Target: ribonuclease P protein component, from bacteria.

Target sequence: MNAVSSQTFPKYLRLQNTLDFKRIFAHGYRENLEFIKIISLENSFEFPRLGIVAGKKNLPKAVLRTKFKRVLREIFRKNKHNLSSKDYIAISTKKIKDIGSSYSGKDFERFIEGIH

Starting minibinder sequence: QEPKSDEEILKELADIFKINGSPKELKRFEKIVKESATPEEAVLRAVPLFAKYFGLDSDLFDQ

Co-folded model of the target and the binder:
């Protein structure tokens, strides 16, 4: 089980350090979606990367935070060939209640479709 | 078109902490801003706080 998860979102797709985040905050383009804010910036790689901000105020249960991150990473990985060579930070901006659903990722999928 | 200044970055981070952070996390951010000598120092101290308090490290970085 853990091996499958680690194979589905490889390390090279991950934002990993403070300087990456600072650069993206300084230069990035902002897009506000229904449940997330995206900040994006072209990078010097030939692949996209993703960082996720999922705070306890909007996602008070750990299972909701884990699901939020997993959904975003799965959508990102499946669409990496369409995401351009950009770094993306996805930031939770709305409280997600567990009334029949957790975060679905539909706003992120629609965003990806719009950059094609 | 111009990069955001460190002061502008701090304002955006404050908004993010207000939306995502607990009262304790927001107080920690406010302390960093108060104790830092410059906006640049505050940004450099506050960005790692994202990693620590918002789960960036635990879910993204270890294989």

All structures and binding effects here are model predictions, so experiments could show otherwise.

## Candidate 1: Lys18Glu

Lys18, in the binder's first helix, hydrogen-bonds through its backbone to target Lys57. The Lys18Glu variant is predicted to bind about as well as the baseline, here the starting design, and is not kept. Glu18 makes the same bond, which probably tolerates the charge reversal because it needs no side chain.

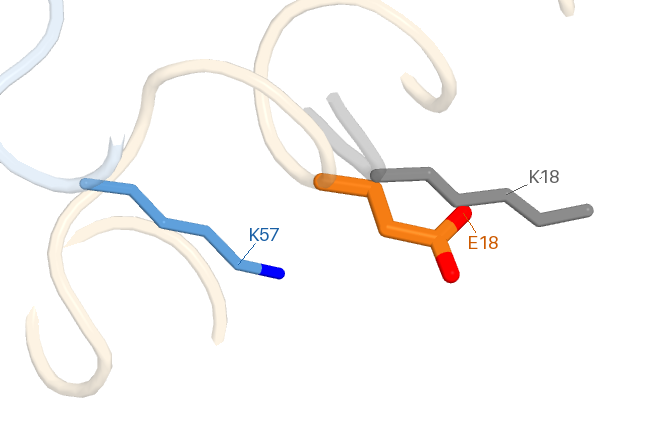
Lys18Glu beside target Lys57, with the old side chain gray, the new one orange and the target blue. Here and below, any dashes link polar atoms that lie close in one sampled model; the text goes by what most predictions agree on, which may be fewer bonds.

## Candidate 2: Asn20His

Binder Asn20, at the end of helix 1, hydrogen-bonds to the backbone of target Gly55 and Ser92, while its main chain pairs with those of Lys56 and Lys57. Applied to the baseline, Asn20His strongly disfavors predicted binding and is dropped. His20 keeps the Ser92 bond and reaches target Asn58, but loses the bonds to Gly55, Lys56 and Lys57. The ring seems too bulky for this target loop.

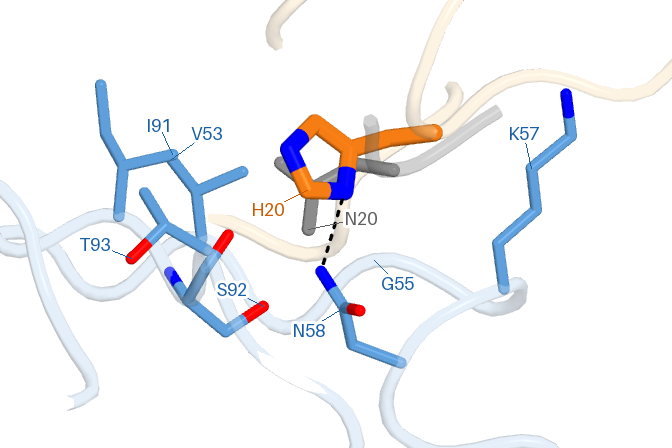
Asn20His among target Gly55, Lys57, Asn58 and Ser92.

## Candidate 3: Phe50Tyr

Phe50, in binder helix 3, rests against target Val53. When Phe50Tyr is modeled, the complex is destabilized, so the baseline stands. Tyr50 finds no lasting contact, and a new salt bridge from binder Asp57 to target Arg73 does not compensate. The added hydroxyl probably suits this nonpolar surface poorly.

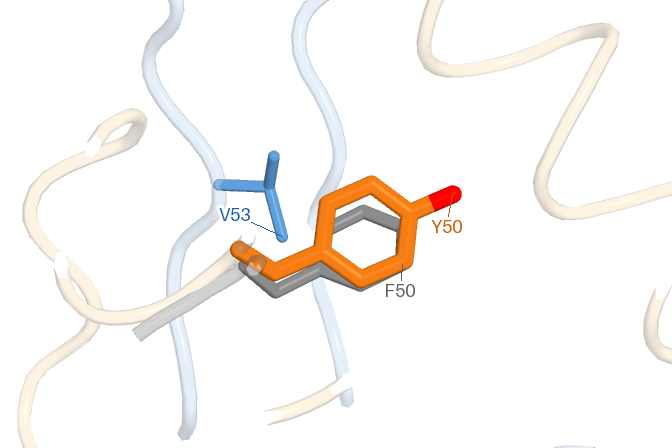
Phe50Tyr with target Val53.

## Candidate 4: Lys4Asp and Ile16Val

Binder loop residue Lys4 shares a backbone hydrogen bond with target Ala26 and lies against the like-charged Arg30. Binder Ile16 covers target Phe25 and Ile91. With Lys4Asp and Ile16Val, predicted binding weakens sharply, and neither is kept. Asp4 loses hold of the target despite its complementary charge, and Val16 only grazes target Val53 and Ile91. Lost packing at either position could be responsible.

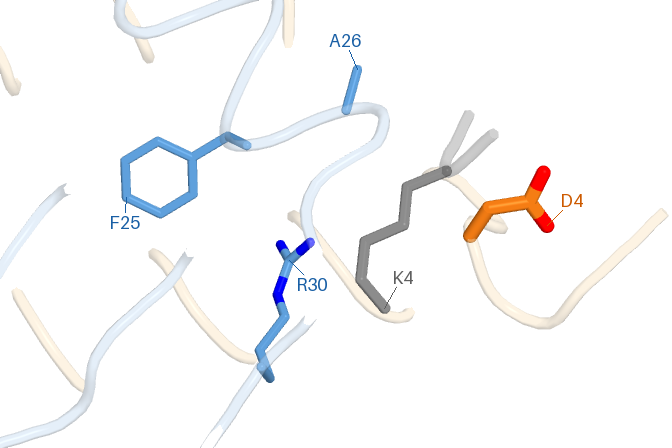
Lys4Asp with target Phe25, Ala26 and Arg30.

## Candidate 5: Lys4Tyr and Phe50Met

Binder Lys4 lies against target Ala26 and Arg30, and binder Phe50 against target Val53. If Lys4Tyr and Phe50Met go ahead, the baseline is expected to be far outperformed, so the pair becomes the new baseline.

Tyr4 keeps the backbone bond and packing without placing a positive charge beside Arg30. Met50 spans target Phe21, Phe25 and Val53. The binder also shifts, and its Phe54 gains a backbone hydrogen bond with target Ala54. Reduced repulsion and a flexible nonpolar fit may both help, but their shares cannot be separated.

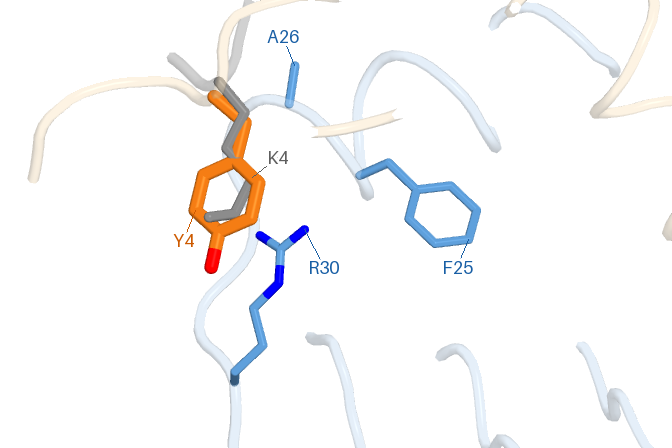
Lys4Tyr with target Phe25, Ala26 and Arg30.

## Candidate 6: Leu13Ile and Asn20Glu

In binder helix 1, Leu13 sits on target Phe25, and Asn20 now hydrogen-bonds to target Gly55, Lys57, Asn58 and Ser92. The binder with Leu13Ile and Asn20Glu falls far short of the baseline in predicted binding and is set aside. Ile13 merely brushes Phe25. Glu20 retains the Gly55 and Lys57 bonds but loses Asn58. Looser packing, a longer charged side chain in the loop, or both may be the cost.

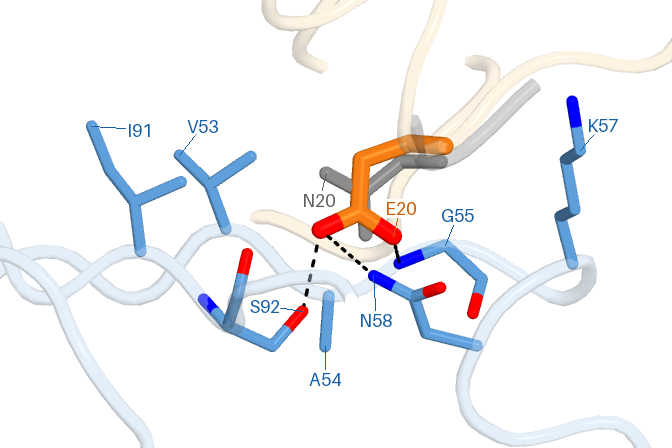
Asn20Glu among target Gly55, Lys57, Asn58 and Ser92.

## Candidate 7: Asn20Lys and Phe61Asp

Binder Asn20 holds the target's Gly55 loop, whereas Phe61, in binder helix 4, has no persistent contact. The Asn20Lys and Phe61Asp variant is a worse predicted binder than the baseline and is dropped. Lys20 lies along target Val53 and Ile91 but lacks the Gly55 and Asn58 hydrogen bonds, while Asp61 remains unengaged. The contacts point toward position 20, though the edit is not isolated.

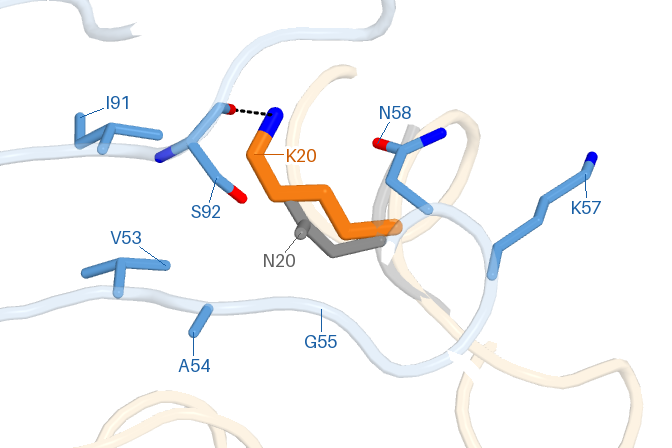
Asn20Lys among target Val53, Gly55, Ile91 and Ser92.

## Candidate 8: Val47Glu

Val47, in binder helix 3, meets Thr18 and Phe21 on a target helix. Applied to the baseline, Val47Glu heavily disfavors modeled binding, so valine stays. Glu47 touches the same residues, which suggests a penalty for burying a carboxylate against an aromatic ring with no charged partner.

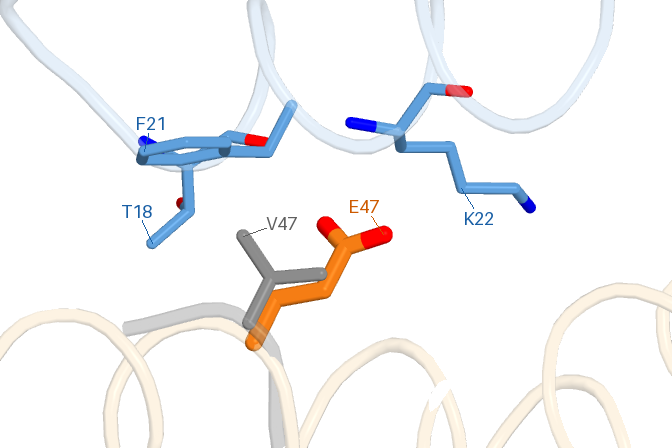
Val47Glu with target Thr18, Phe21 and Lys22.

## Candidate 9: Gly21Glu

Gly21, in the loop after binder helix 1, only skims target Lys57. When Gly21Glu is modeled, the complex is greatly destabilized, and glycine is retained. Glu21 also skims Lys57, but binder Asn20 loses its bond to target Gly55, and binder Met50 leaves target Val53. Glycine may permit a backbone turn that positions Asn20.

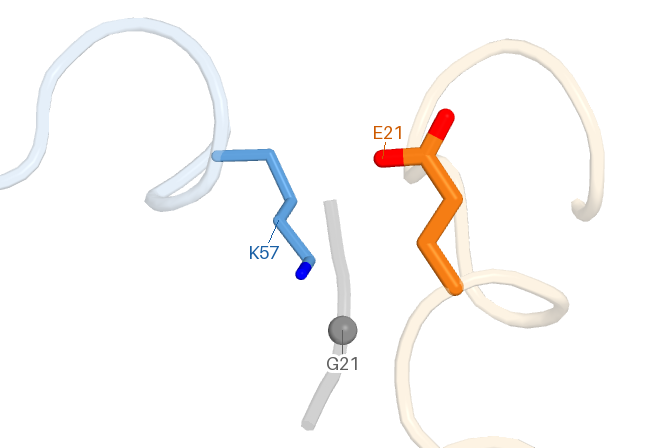
Gly21Glu near target Lys57, with the old binder overlaid on the new pose.

## Candidate 10: Ser58Lys

Ser58, in binder helix 4, makes glancing contact with target Lys69. With Ser58Lys, predicted binding holds about steady, and the baseline is unchanged. Lys58 has no stable target partner and probably faces solvent.

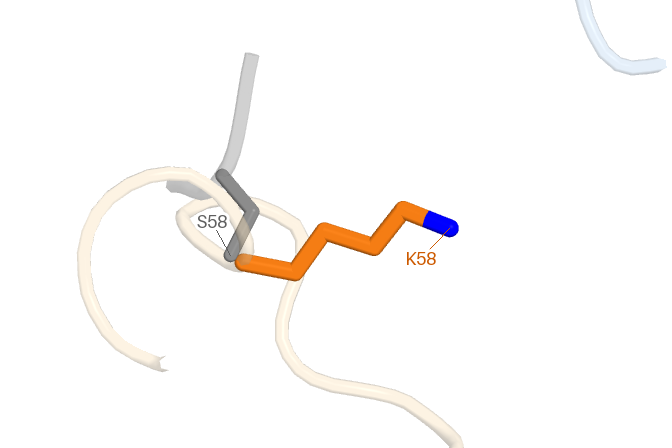
Ser58Lys, with no target residue near enough to draw.

## Candidate 11: Phe54Asn

Phe54, in binder helix 3, covers target Val53, Ala54 and Gly55 and bonds to the Ala54 backbone. If Phe54Asn goes ahead, the baseline is expected to remain the better binder, so the edit is dropped. Asn54 still touches Val53 and hydrogen-bonds to the backbone of target Ile52, but gives up Ala54 and Gly55. A small amide apparently cannot replace the ring's broad packing.

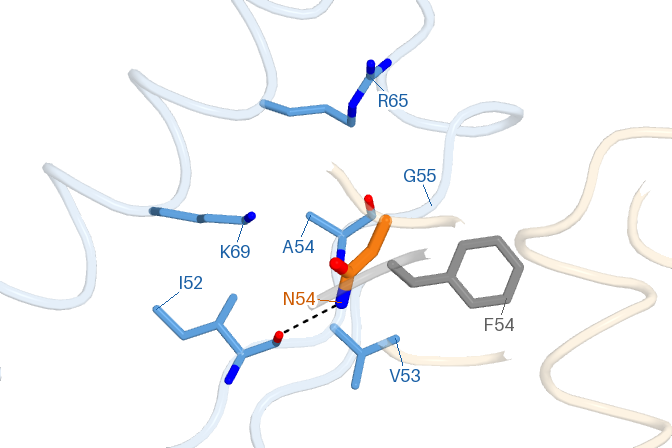
Phe54Asn with target Ile52, Val53, Ala54 and Gly55.

## Candidate 12: Ile19Asn and Asn20Gln

Binder Ile19 leans on target Thr93, next to the hydrogen bonds made by binder Asn20. The binder with Ile19Asn and Asn20Gln is predicted to underperform the baseline and is not kept. Asn19 leaves Thr93. Gln20 preserves the bonds to target Gly55 and Ser92 but not those to Lys57 and Asn58. Either the lost nonpolar contact or glutamine's extra length could explain this.

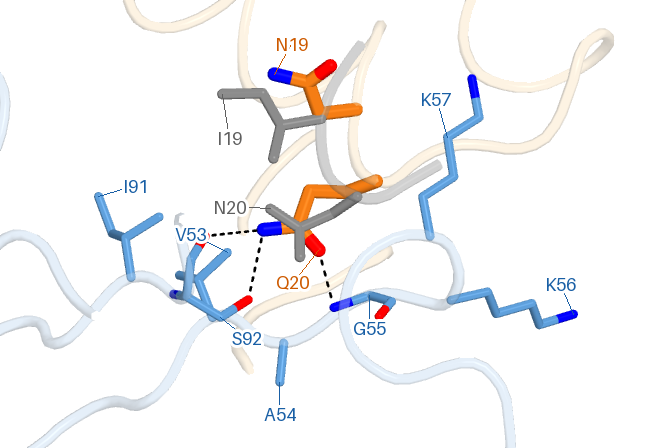
Asn20Gln and Ile19Asn with target Gly55, Lys57 and Ser92.

## Candidate 13: Ser22Thr

Ser22, in the loop after binder helix 1, has no consistent target contact. The Ser22Thr variant is a better predicted binder than the baseline and replaces it. Thr22 rests against target Lys56, plausibly because its added methyl group can meet the lysine's hydrocarbon stem. Farther away, binder Asp59 gains a salt bridge to target Lys69, which may also contribute.

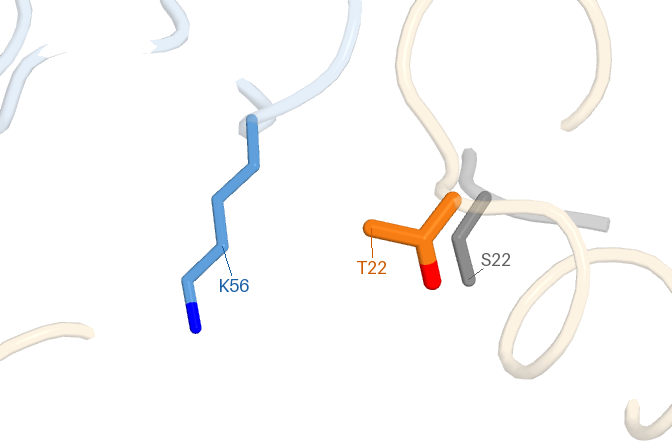
Ser22Thr beside target Lys56.

## Candidate 14: Ala51Ile and Leu56Gly

Ala51, in binder helix 3, has no regular partner, while binder loop residue Leu56 touches target Arg14, Ile52 and Arg73. Applied to the baseline, Ala51Ile and Leu56Gly are roughly neutral for predicted binding and are not carried forward. Ile51 reaches target Phe21, and Gly56 exchanges the leucine's packing for a backbone bond to Arg73. Gain and loss may cancel.

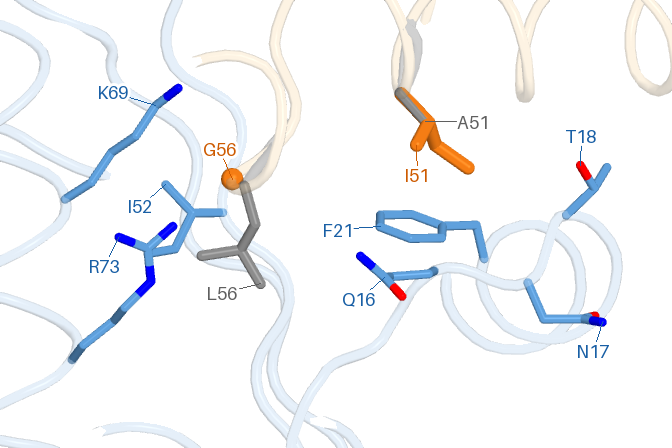
Leu56Gly and Ala51Ile with target Phe21, Ile52 and Arg73.

## Candidate 15: Ile19Gln and Val47Ile

Binder Ile19 contacts target Thr93, and binder Val47 contacts target Thr18 and Phe21. When Ile19Gln and Val47Ile are modeled, the stability of the complex is essentially unaffected, and the baseline stays. Gln19 touches the target only lightly. Ile47 keeps valine's partners and adds target Lys22, consistent with a site that accepts nonpolar side chains more readily than glutamate.

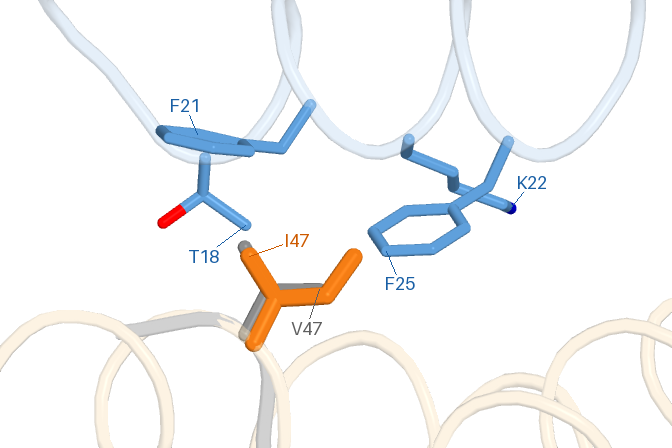
Val47Ile with target Thr18, Phe21, Lys22 and Phe25.

## Candidate 16: Ile9His and Pro48Phe

Ile9, in binder helix 1, sits on target Phe25 and Ala26, and Pro48, in helix 3, on target Thr18. With Ile9His and Pro48Phe, computed binding weakens greatly, and both are discarded. The new residues keep those partners, and Phe48 adds target Lys22. However, the binder shifts, its Pro3 leaving target His27 and its Tyr4 leaving Ala26. Either new ring may be crowding the target helix.

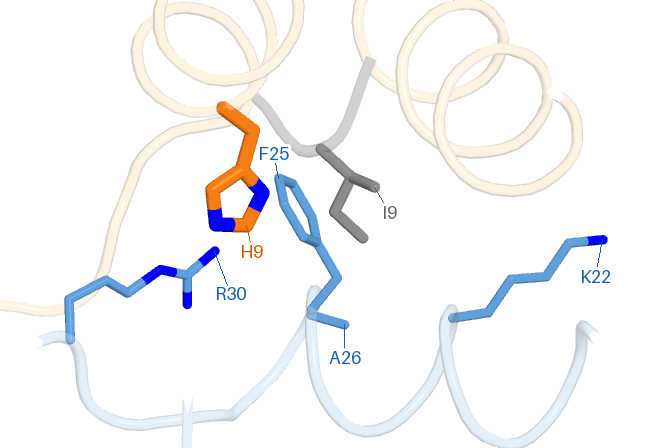
Ile9His with target Lys22, Phe25, Ala26 and Arg30.

## Candidate 17: Tyr4Lys and Gly55Val

Binder Tyr4 lies against target Ala26 and Arg30, and the binder's loop residue Gly55 bonds through its backbone to target Lys69. If Tyr4Lys and Gly55Val go ahead, the baseline is predicted to remain the stronger binder, so neither is kept. Lys4 again puts a positive charge near Arg30. Val55 trades the Lys69 bond for contact with target Phe21, which binder Val47 loses. Repulsion, loop rearrangement or both could be at work.

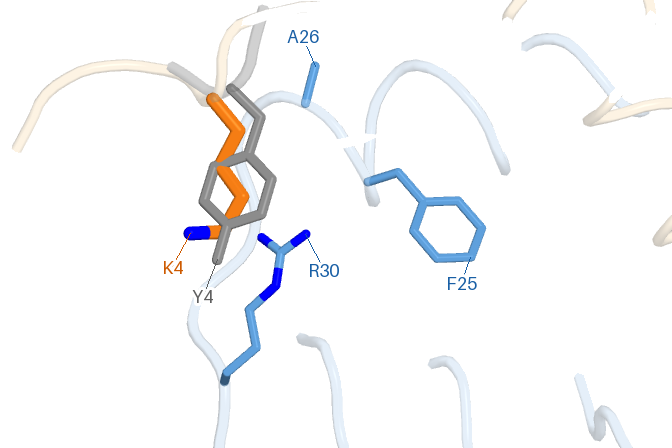
Tyr4Lys with target Phe25, Ala26 and Arg30.

## Final design

The best design is candidate 13, which carries Lys4Tyr, Ser22Thr and Phe50Met. It is predicted to bind far better than the start, with a confidently modeled interface.

Final sequence: QEPYSDEEILKELADIFKINGTPKELKRFEKIVKESATPEEAVLRAVPLMAKYFGLDSDLFDQ

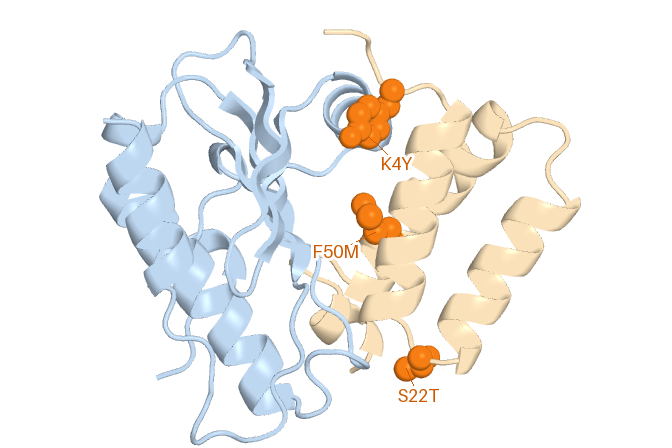
The final complex, with the target pale blue, the binder pale orange and side chains changed from the start as orange spheres.

## What this target wants

The predictions favor nonpolar cover over target Phe21, Phe25, Val53 and Ile91, supplied by binder Ile9, Leu13, Ile16, Val47, Met50 and Phe54. At the target's Gly55 loop and Ser92, they favor the short amide of binder Asn20, followed by Gly21 and a threonine at 22 that reaches target Lys56. Binder Tyr4, favored together with Met50, offers uncharged packing beside target Arg30. Around this core, binder Asp6, Glu12, Asp57, Asp59 and Asp62 form modeled salt bridges with the target's lysines and arginines.

The predictions argue against adding polarity at binder positions 47, 50 and 54, or replacing Gly21 with glutamate. Every candidate lacking Asn20 fares worse, although only histidine is tested alone. Paired edits suggest, less firmly, avoiding charge at position 4, looser packing at 13 and 16, and bulky rings at 9 and 48.